The site on this target poses a mixed chemical problem. Strands present a greasy, aromatic surface rich in tryptophan, leucine and valine, while the loops beside them carry acids and arginines close together. A binder has to bury nonpolar surface against the first without stranding polar groups, and it has to match charges of both signs on the second. The target is a DUF1850 domain-containing protein from Pseudomonadota, and the sequence shown may be only one domain of it. The binder is a nanobody, a single antibody domain that makes contact mainly through its three CDR loops.

Everything here, structures and outcomes alike, is computed; nothing has been measured in an assay, and whether any of these designs really binds is unknown.

Target sequence: MLGTLCLVAGALSASEPATHFTLRWQHSIEKIAWEEDYSVAGTWLVLTGARIRGSGAGMDPPEGAWLDHGVWHYRLADPWRERVVLARSPYVRDYDMCIDGACAPLHHWIPVSAGTTTLSACARPDTAG

Starting binder sequence: QVQLVESGGGLVQAGGSLRLSCAASGFTFSSYAMHWYRQAPGKEREWVAAISSKGDVPHYADSVKGRFTISRDNAKNTVYLQMNSLKPEDTAVYYCNVKEVYPGGRYISYWGQGTQVTVSS

Here is the predicted structure of the unmutated complex.
Amino acid sequence: MLGTLCLVAGALSASEPATHFTLRWQHSIEKIAWEEDYSVAGTWLVLTGARIRGSGAGMDPPEGAWLDHGVWHYRLADPWRERVVLARSPYVRDYDMCIDGACAPLHHWIPVSAGTTTLSACARPDTAG
Amino acid sequence: QVQLVESGGGLVQAGGSLRLSCAASGFTFSSYAMHWYRQAPGKEREWVAAISSKGDVPHYADSVKGRFTISRDNAKNTVYLQMNSLKPEDTAVYYCNVKEVYPGGRYISYWGQGTQVTVSS
Repeated sequence: MLGTLCLVAGALSASEPATHFTLRWQHSIEKIAWEEDYSVAGTWLVLTGARIRGSGAGMDPPEGAWLDHGVWHYRLADPWRERVVLARSPYVRDYDMCIDGACAPLHHWIPVSAGTTTLSACARPDTAG
Repeated sequence: QVQLVESGGGLVQAGGSLRLSCAASGFTFSSYAMHWYRQAPGKEREWVAAISSKGDVPHYADSVKGRFTISRDNAKNTVYLQMNSLKPEDTAVYYCNVKEVYPGGRYISYWGQGTQVTVSS
């Protein structure tokens, strides 16, 4: 049962079949777009690539980021994530989740009012058996 | 408060073995992946190994693959690093680590105090 993405916020949960997804968000008042690509592999979310589209005040790319055709890219020395924590607020634009080229705001799965939302790779309980 | 306490370090001759332990408290240990890092004098801290929250999927840095084994016991809230075929370049302070990971390469890390491993030739 590989390739299931789980979202949990408090008592709320949602899941989506996916072997890959892209997380998108904006950073700073200049609205610099950030994107991170993940693979869903067993119990791990693996960062496979990332992009920062733009530059300006408040941009702090991770160590080792490189510029290619006006886009910053980065990889991490430890790309293995069992959990990725998304801080969310009704006062800022929500994250977008893109699966198979289709993008939607994260609140289509978990409302922003549920607060901090954790992404993980999971097996659905009703499919274990 | 998250606490991580490493033990099992010491002086060992090259080719020898040591087993490190890290006792964890102050969080739901079975819900988090655990990591080992090391820091040699004058160098930056480097990642060594990770183990999934259930203990079934380990990952290793290339420099230790085949020699080190990470494991955990969720009933005892303890993570282990079995180090075999030790080399002088493995000399370092070894740290247990747990983290909350956020997008953008950001994270909040909790570290133990470390345990010294010294490998003599």

Residues are numbered sequentially along each chain as shown, not by an antibody scheme. On the target, the strands contribute L23, W25, W34, E36, W44, V84, V85 and L86, among others. The loops contribute T43, P62, E63, Y74, L76, D78, R81, E82, R83 and Y95. Each candidate applies its edits to the parent sequence, meaning the best design so far. The starting binder is the first parent, and the model finds no definite placement for it on the target, so its own contacts can't be described.

The K54R, G55E, R106M variant is predicted to be a plainly stronger binder than the parent sequence, and it becomes the new parent. The first two edits sit in CDR2 and the third in CDR3. In the new model, binder R54 forms a salt bridge with target E82, its side chain hydrogen-bonds to the backbone of A121, and its own backbone hydrogen-bonds to E82. Binder E55 rests against T43, while M106 has no lasting contact. Arginine's positive charge plausibly suits the acidic E82, but the edits arrive together and their shares can't be separated.

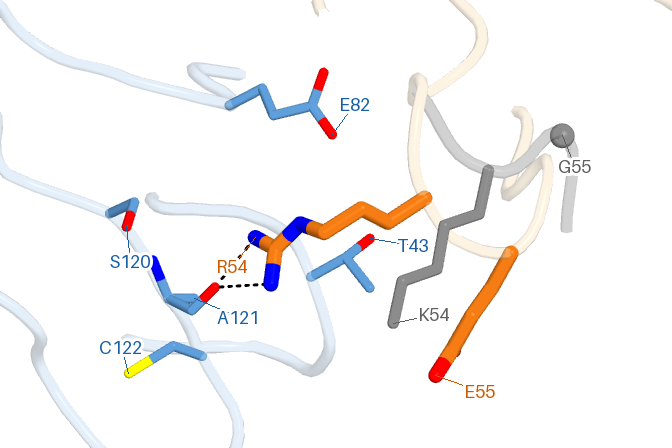
Binder edits K54R and G55E beside target residues T43, E82, S120, A121 and C122, with old side chains in gray, new ones in orange and the target in blue. Dashes in these pictures mark polar contacts in a single prediction; the text counts only contacts that most of the models share.

Under the I51Y, H59M, P103L variant, interaction with the target is predicted to be strongly disfavoured, so the parent stays. In the parent, CDR2 residue I51 only grazes target W44, H59 hydrogen-bonds to W44 and lies against W44 and W80, and CDR3 residue P103 nestles among L23, W25, V84 and L86. With the edits, the model no longer places the binder definitely. One possible reason is that the larger leucine fits poorly where proline sat, but any of the edits could be responsible.

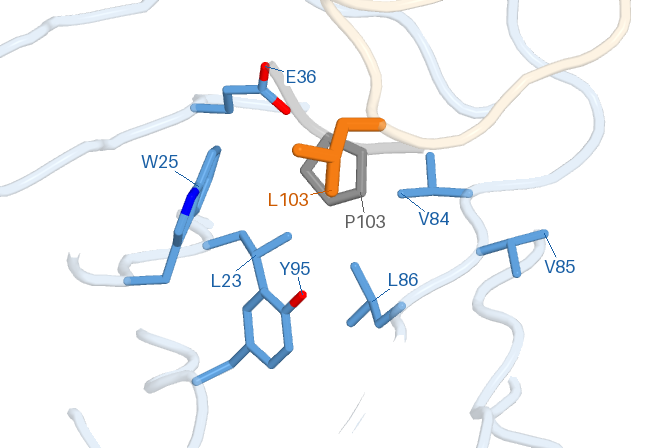
Binder edit P103L beside target residues L23, W25, E36, V84, V85, L86 and Y95.

Binding to the target is what is examined for the I51L, S53Y variant, and the predicted result is a large loss relative to the parent sequence, which is kept. I51 makes only light contact with W44. Its CDR2 neighbour S53 does more, hydrogen-bonding to target E82 through both backbone and side chain. The variant has no definite placement. Tyrosine keeps a hydroxyl but is far bulkier than serine, so crowding near E82 is a reasonable inference, though the pair doesn't show which edit matters.

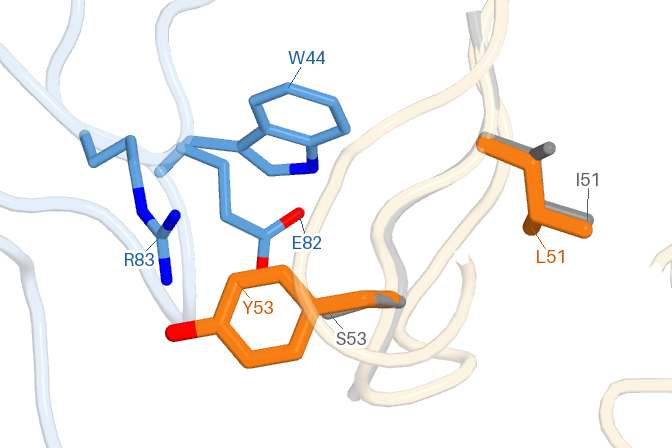
Binder edits S53Y and I51L beside target residues W44, E82 and R83.

Candidate Y107S, binder against the target: a plain predicted improvement on the parent sequence, and the edit is carried forward. Y107 lies in CDR3, where it packs against target R81 and hydrogen-bonds to it. S107 has no lasting contact with the target. The listed contacts therefore don't explain the gain; on paper the edit only gives things up. It is a single edit, so the predicted benefit does belong to this position, whatever its cause.

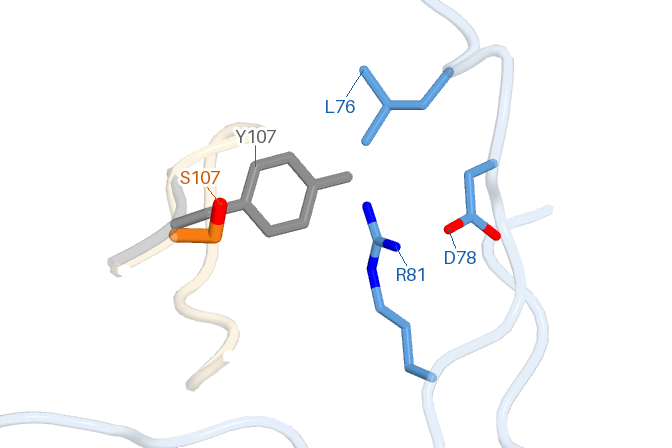
Binder edit Y107S beside target residues L76, D78 and R81.

Candidate Y102G, predicted effect: strongly unfavorable for binding. The parent, now carrying S107, is unchanged. Y102 is a CDR3 residue whose side chain lies against target V85, and with glycine the model loses its definite placement of the binder. Glycine has no side chain to cover the valine, which probably accounts for at least part of the loss. Since nothing else changes, the result points squarely at this tyrosine.

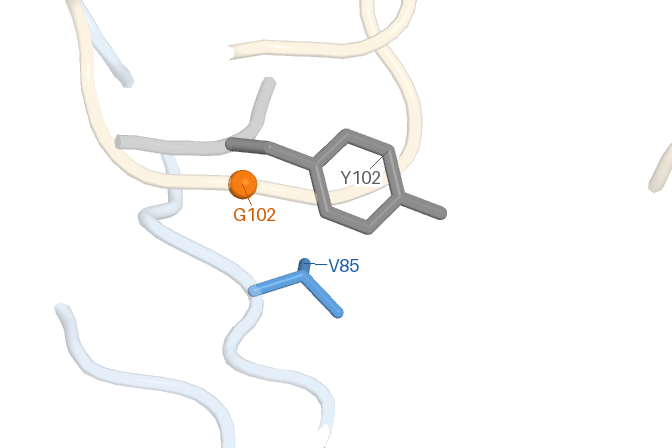
Binder edit Y102G beside target residue V85.

The S53G variant's grip on the target is predicted to be far looser than before, and the parent stays. This candidate tests S53 alone. The serine hydrogen-bonds to target E82 through its backbone and through its side chain; G53 keeps only the backbone bond. Nearby, CDR1 residue A33 also loses its packing against E82. The likely reason is simple: glycine has no hydroxyl to offer the glutamate.

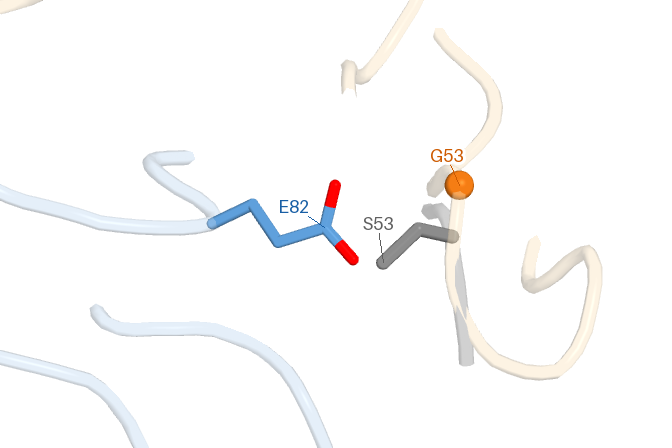
Binder edit S53G beside target residue E82.

The R54K, P103A variant is predicted to be no different from the parent sequence in binding, and it isn't adopted. K54 keeps the backbone hydrogen bond to target E82, the only contact that this parent's model shows for R54. At 103, proline packs on L23, W25, V84, L86 and Y95, whereas alanine touches only W25 but gains a backbone-to-backbone hydrogen bond with V85. That bond may offset some of the lost packing, though with two edits an opposing pair of effects can't be ruled out.

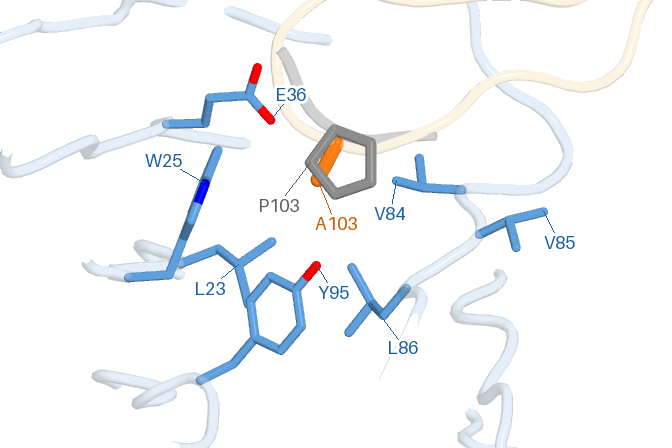
Binder edit P103A beside target residues L23, W25, E36, V84, V85, L86 and Y95.

Under the P103G variant, interaction with the target is predicted to be plainly disfavoured, so the parent keeps its proline. G103 forms the same kind of backbone-to-backbone hydrogen bond with target V85, but all of proline's packing on L23, W25, V84, L86 and Y95 is gone. The inference is that the backbone bond can't make up for a missing nonpolar side chain here. Alanine, which keeps a small one, fares better in the preceding candidate, although that comparison also includes R54K.

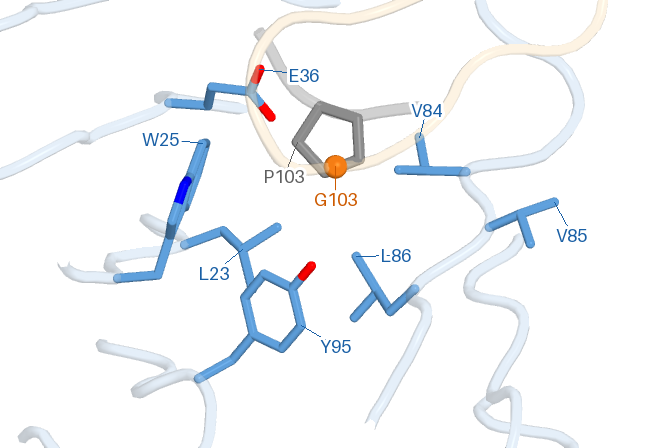
Binder edit P103G beside target residues L23, W25, E36, V84, V85, L86 and Y95.

Binding to the target is what is examined for the A50K, Y102Q variant, and the predicted result is a large loss relative to the parent sequence, which remains in place. A50 is a small CDR2 residue that sits against target W44, and Y102 covers V85. Neither replacement has a definite placement in the model. Both edits put a polar side chain where a less polar one met a nonpolar target residue, a plausible cause. Y102G has already shown that position 102 is sensitive; A50K isn't tested separately.

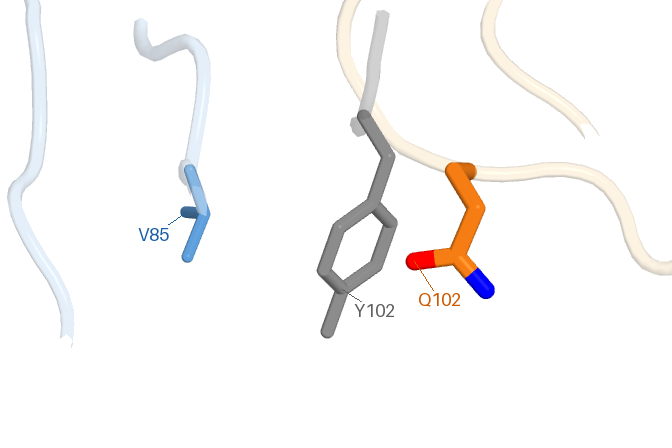
Binder edit Y102Q beside target residue V85.

Candidate S31T, G105L, binder against the target: a plain predicted improvement on the parent sequence, and both edits are carried forward. In CDR1, S31 only brushes target E82 and R83, while T31 makes a backbone hydrogen bond to R83. In CDR3, G105 has slight contact with E36, Y74 and L76, while L105 packs firmly on P62, Y74 and L76. Leucine's nonpolar side chain suits that largely greasy surface, which is a likely contribution, but the two edits aren't separated.

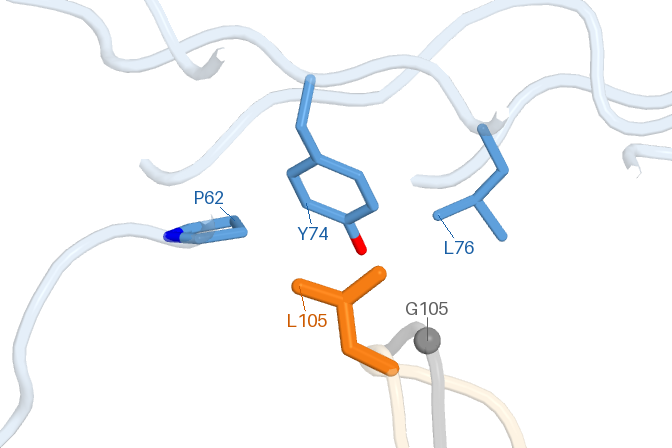
Binder edit G105L beside target residues P62, Y74 and L76.

Candidate I51M, G104N, predicted effect: strongly unfavorable for binding. The parent, now with T31 and L105, stays. I51 again makes only slight contact with target W44, and G104 in CDR3 hydrogen-bonds to E36 through its backbone. The variant has no definite placement. Asparagine adds a side chain where glycine has none, so a clash near E36 is possible, but I51M changes at the same time and may share the blame.

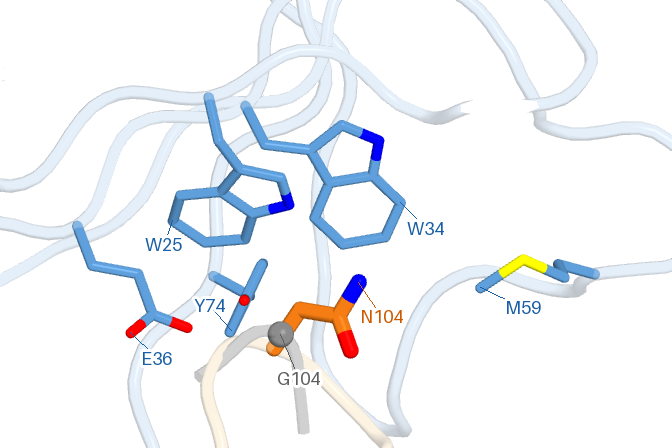
Binder edit G104N beside target residues W25, W34, E36, M59 and Y74.

The I51Y, G104A variant's grip on the target is predicted to be plainly looser than before, and the parent is kept. The binder settles in a shifted position. Y51 has no lasting contact, while A104 retains the backbone hydrogen bond to target E36 and touches L47. Binder H35 and Y37 both lose their hydrogen bonds to D78; H35 now packs on W44 and Y37 on D78, as does K99. The shift also moves binder E44 away from the like-charged E63. The loss of polar pairing with D78 may outweigh the new packing, but the pair of edits leaves the source of the shift open.

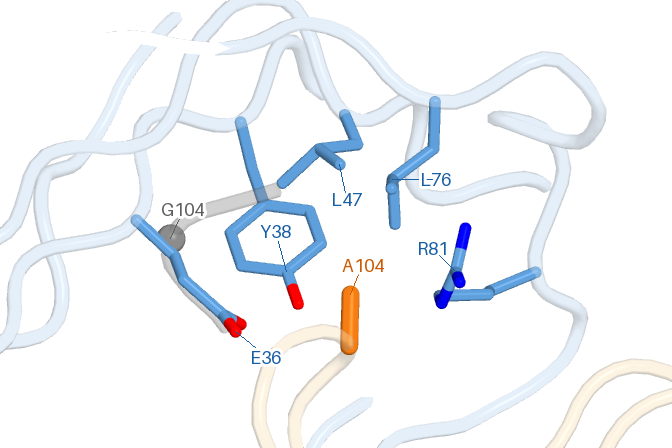
Binder edit G104A beside target residues E36, Y38, L47, L76 and R81, with the old binder laid onto the new pose.

The A33Y, Y102R variant is predicted to be a far weaker binder than the parent sequence, which doesn't change. A33 in CDR1 packs against target W44 and E82 and makes a backbone hydrogen bond to E82; Y102 covers V85. The variant has no definite placement. Arginine puts a charge against a nonpolar valine, which probably hurts, and tyrosine is much larger than the alanine it replaces. The result can't apportion the loss between them.

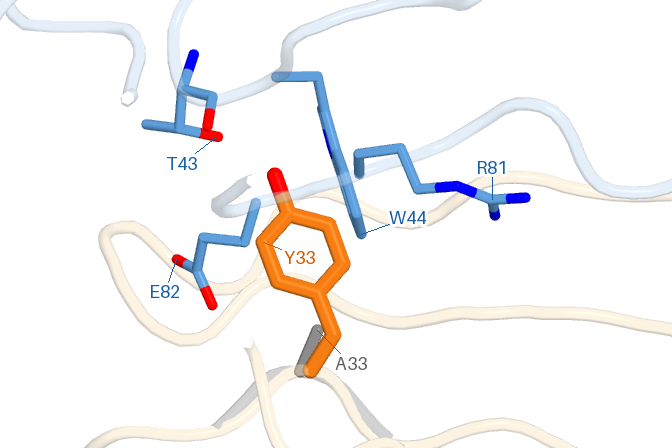
Binder edit A33Y beside target residues T43, W44, R81 and E82, with the variant laid onto the earlier design's pose.

Under the S52M, R54K, H59M variant, interaction with the target is predicted to be strongly disfavoured, and the parent stays. All the edits are in CDR2. S52 loses its hydrogen bond to target T43 and its packing on W44, and M52 leans on E82 instead. K54 keeps the backbone hydrogen bond to E82 and touches T43, but the salt bridge to E82 and the side-chain bond to the A121 backbone disappear. M59 still packs on W44 and W80, as H59 does. Elsewhere, A33 loses its packing on W44 and E82, and H35 its hydrogen bond to D78. The swap of polar contacts for nonpolar ones is a plausible cause, with no single edit identified.

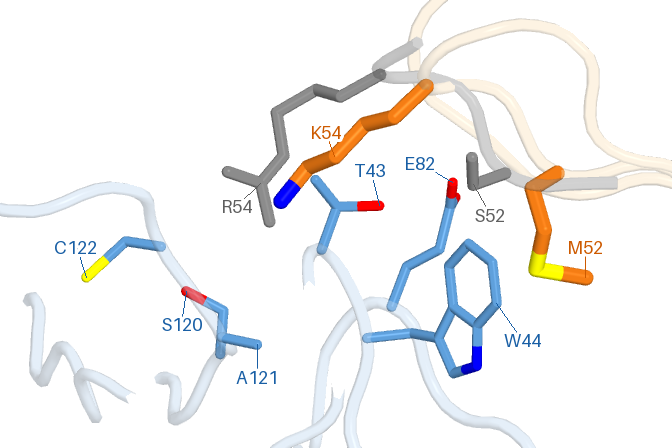
Binder edits R54K and S52M beside target residues T43, W44, E82, S120, A121 and C122.

Binding to the target is what is examined for the Y32N, S52L, S53Q variant, and the predicted result is a large loss relative to the parent sequence, which is retained. Y32 packs on target R83, S52 hydrogen-bonds to T43 and packs on W44, and S53 hydrogen-bonds to E82 through backbone and side chain. The model gives the variant no definite placement. Leucine can't replace the serine hydroxyl at 52, a likely cost, but the edits are inseparable here.

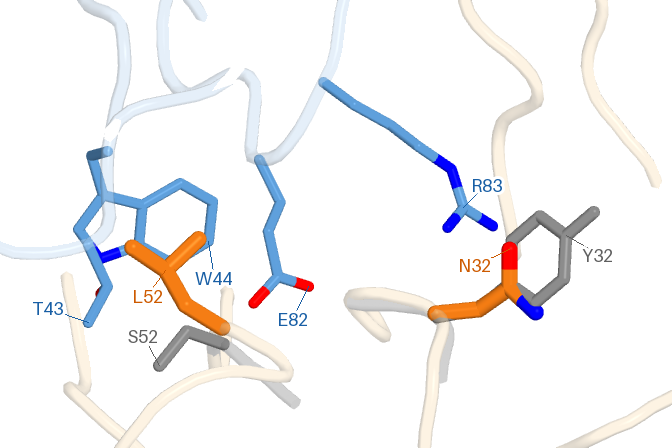
Binder edits Y32N and S52L beside target residues T43, W44, E82 and R83, with the variant laid onto the earlier design's pose.

Candidate R54K, E55G, L105G, binder against the target: a large predicted regression from the parent sequence, which stays. K54 has no lasting contact, so the bonds that R54 makes to target E82 and to the backbone of A121 are lost. G55 no longer touches T43, and G105 only skims E36, Y74 and L76 where leucine packs on P62, Y74 and L76. Binder W47 also loses its hydrogen bond to D78, and V57 its backbone bond to W44. Removing side chains at 55 and 105 leaves less surface to bury, a reasonable part of the explanation.

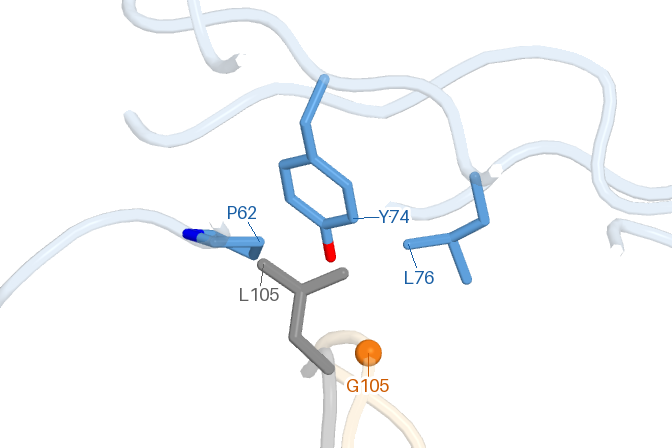
Binder edit L105G beside target residues P62, Y74 and L76.

Candidate T31R, E100Q, L105D, predicted effect: plainly unfavorable for binding. The parent is unchanged. R31 keeps the backbone hydrogen bond to target R83. Q100 still packs on V85 but loses the salt bridge that E100 makes with R83, as expected for an uncharged side chain. D105 makes only slight contact with E36, P62 and Y74. H59 gains a hydrogen bond to W44 and V101 packs on V84, yet H35 and W47 lose their hydrogen bonds to D78, and R54 its salt bridge with E82. The edits can't be ranked by blame.

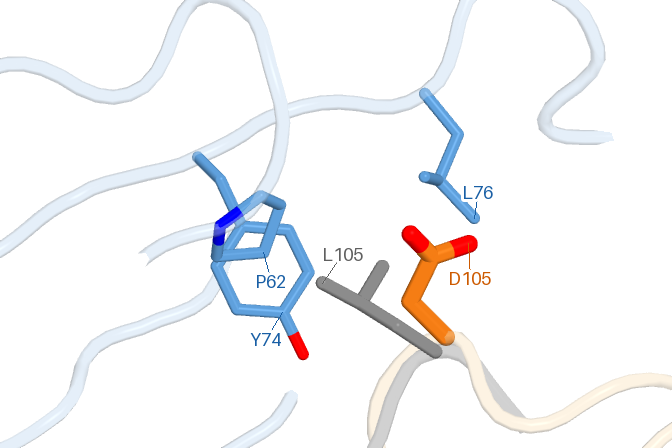
Binder edit L105D beside target residues P62, Y74 and L76.

The H59Y, G104N variant's grip on the target is predicted to be far looser than before, and the parent sequence is kept. H59 packs on target W44 and W80, and G104 offers its backbone hydrogen bond to E36. With both changed, the binder has no definite placement. Tyrosine is aromatic too, so loss of aromatic character doesn't explain the result; added bulk at either position might, but that remains a guess.

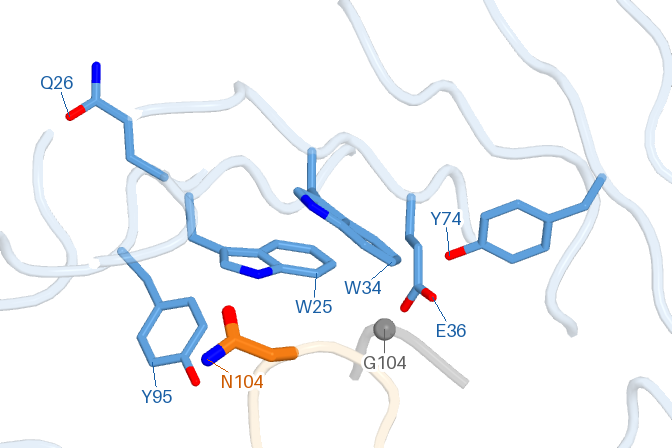
Binder edit G104N beside target residues W25, Q26, W34, E36, Y74 and Y95, with the variant laid onto the earlier design's pose.

The best design overall is therefore the parent carrying S31T, K54R, G55E, G105L, R106M and Y107S. It is predicted to bind far better than the starting binder, and its modelled interface is held with moderate confidence.

Final binder sequence: QVQLVESGGGLVQAGGSLRLSCAASGFTFSTYAMHWYRQAPGKEREWVAAISSREDVPHYADSVKGRFTISRDNAKNTVYLQMNSLKPEDTAVYYCNVKEVYPGLMSISYWGQGTQVTVSS

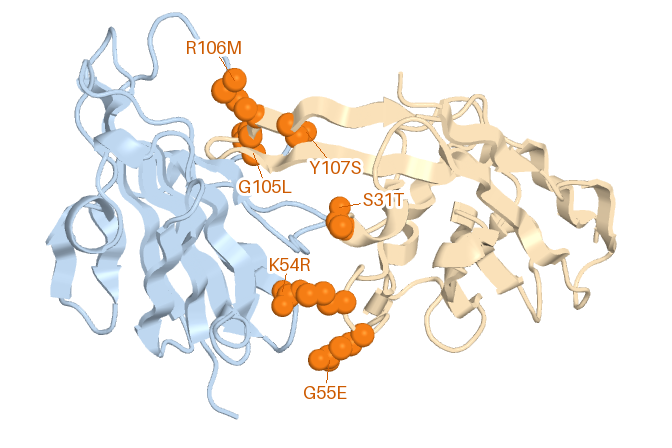
The whole final complex, with the target in pale blue, the binder in pale orange and the side chains that differ from the start as orange spheres.

The predictions favor a binder that meets this target's greasy strands with snug nonpolar contacts and its charged loops with matched partners. The clearest evidence comes from edits tried alone. At 102, tyrosine over target V85 is favored: glycine loses heavily, and glutamine and arginine also appear only in losing combinations. At 53, serine is favored for its paired hydrogen bonds to E82; glycine loses heavily alone, and tyrosine and glutamine fail in company. At 103, proline is favored over glycine against L23, W25, L86 and Y95. Alanine looks tolerable alongside R54K, while leucine appears only in a losing combination. At 107, serine is favored over tyrosine, for reasons that the contacts don't reveal.

Other lessons are less certain because edits came together. Arginine at 54 suits E82, but lysine there ranges from level to far worse depending on its companions. Glutamate at 55 and leucine at 105 belong to gains, and glycine at both positions belongs to a loss, as does aspartate at 105. Glycine at 104 looks worth keeping, since alanine and asparagine both accompany losses. Every change at 51, 52 and 59 also falls in a losing combination, so caution is sensible there, though none is isolated. The same holds for the single attempts at 32, 33, 50 and 100.

Target D78 is a polar anchor in the final model, hydrogen-bonded by H35, Y37 and W47 and salt-bridged by K99; none of these binder residues has been edited. Binder E44 lies near the like-charged target E63, an untested place to look for improvement. Overall, the predictions advise against stripping side chains from the nonpolar contacts, putting charge over V85, or giving up the polar pairing with E82 and D78.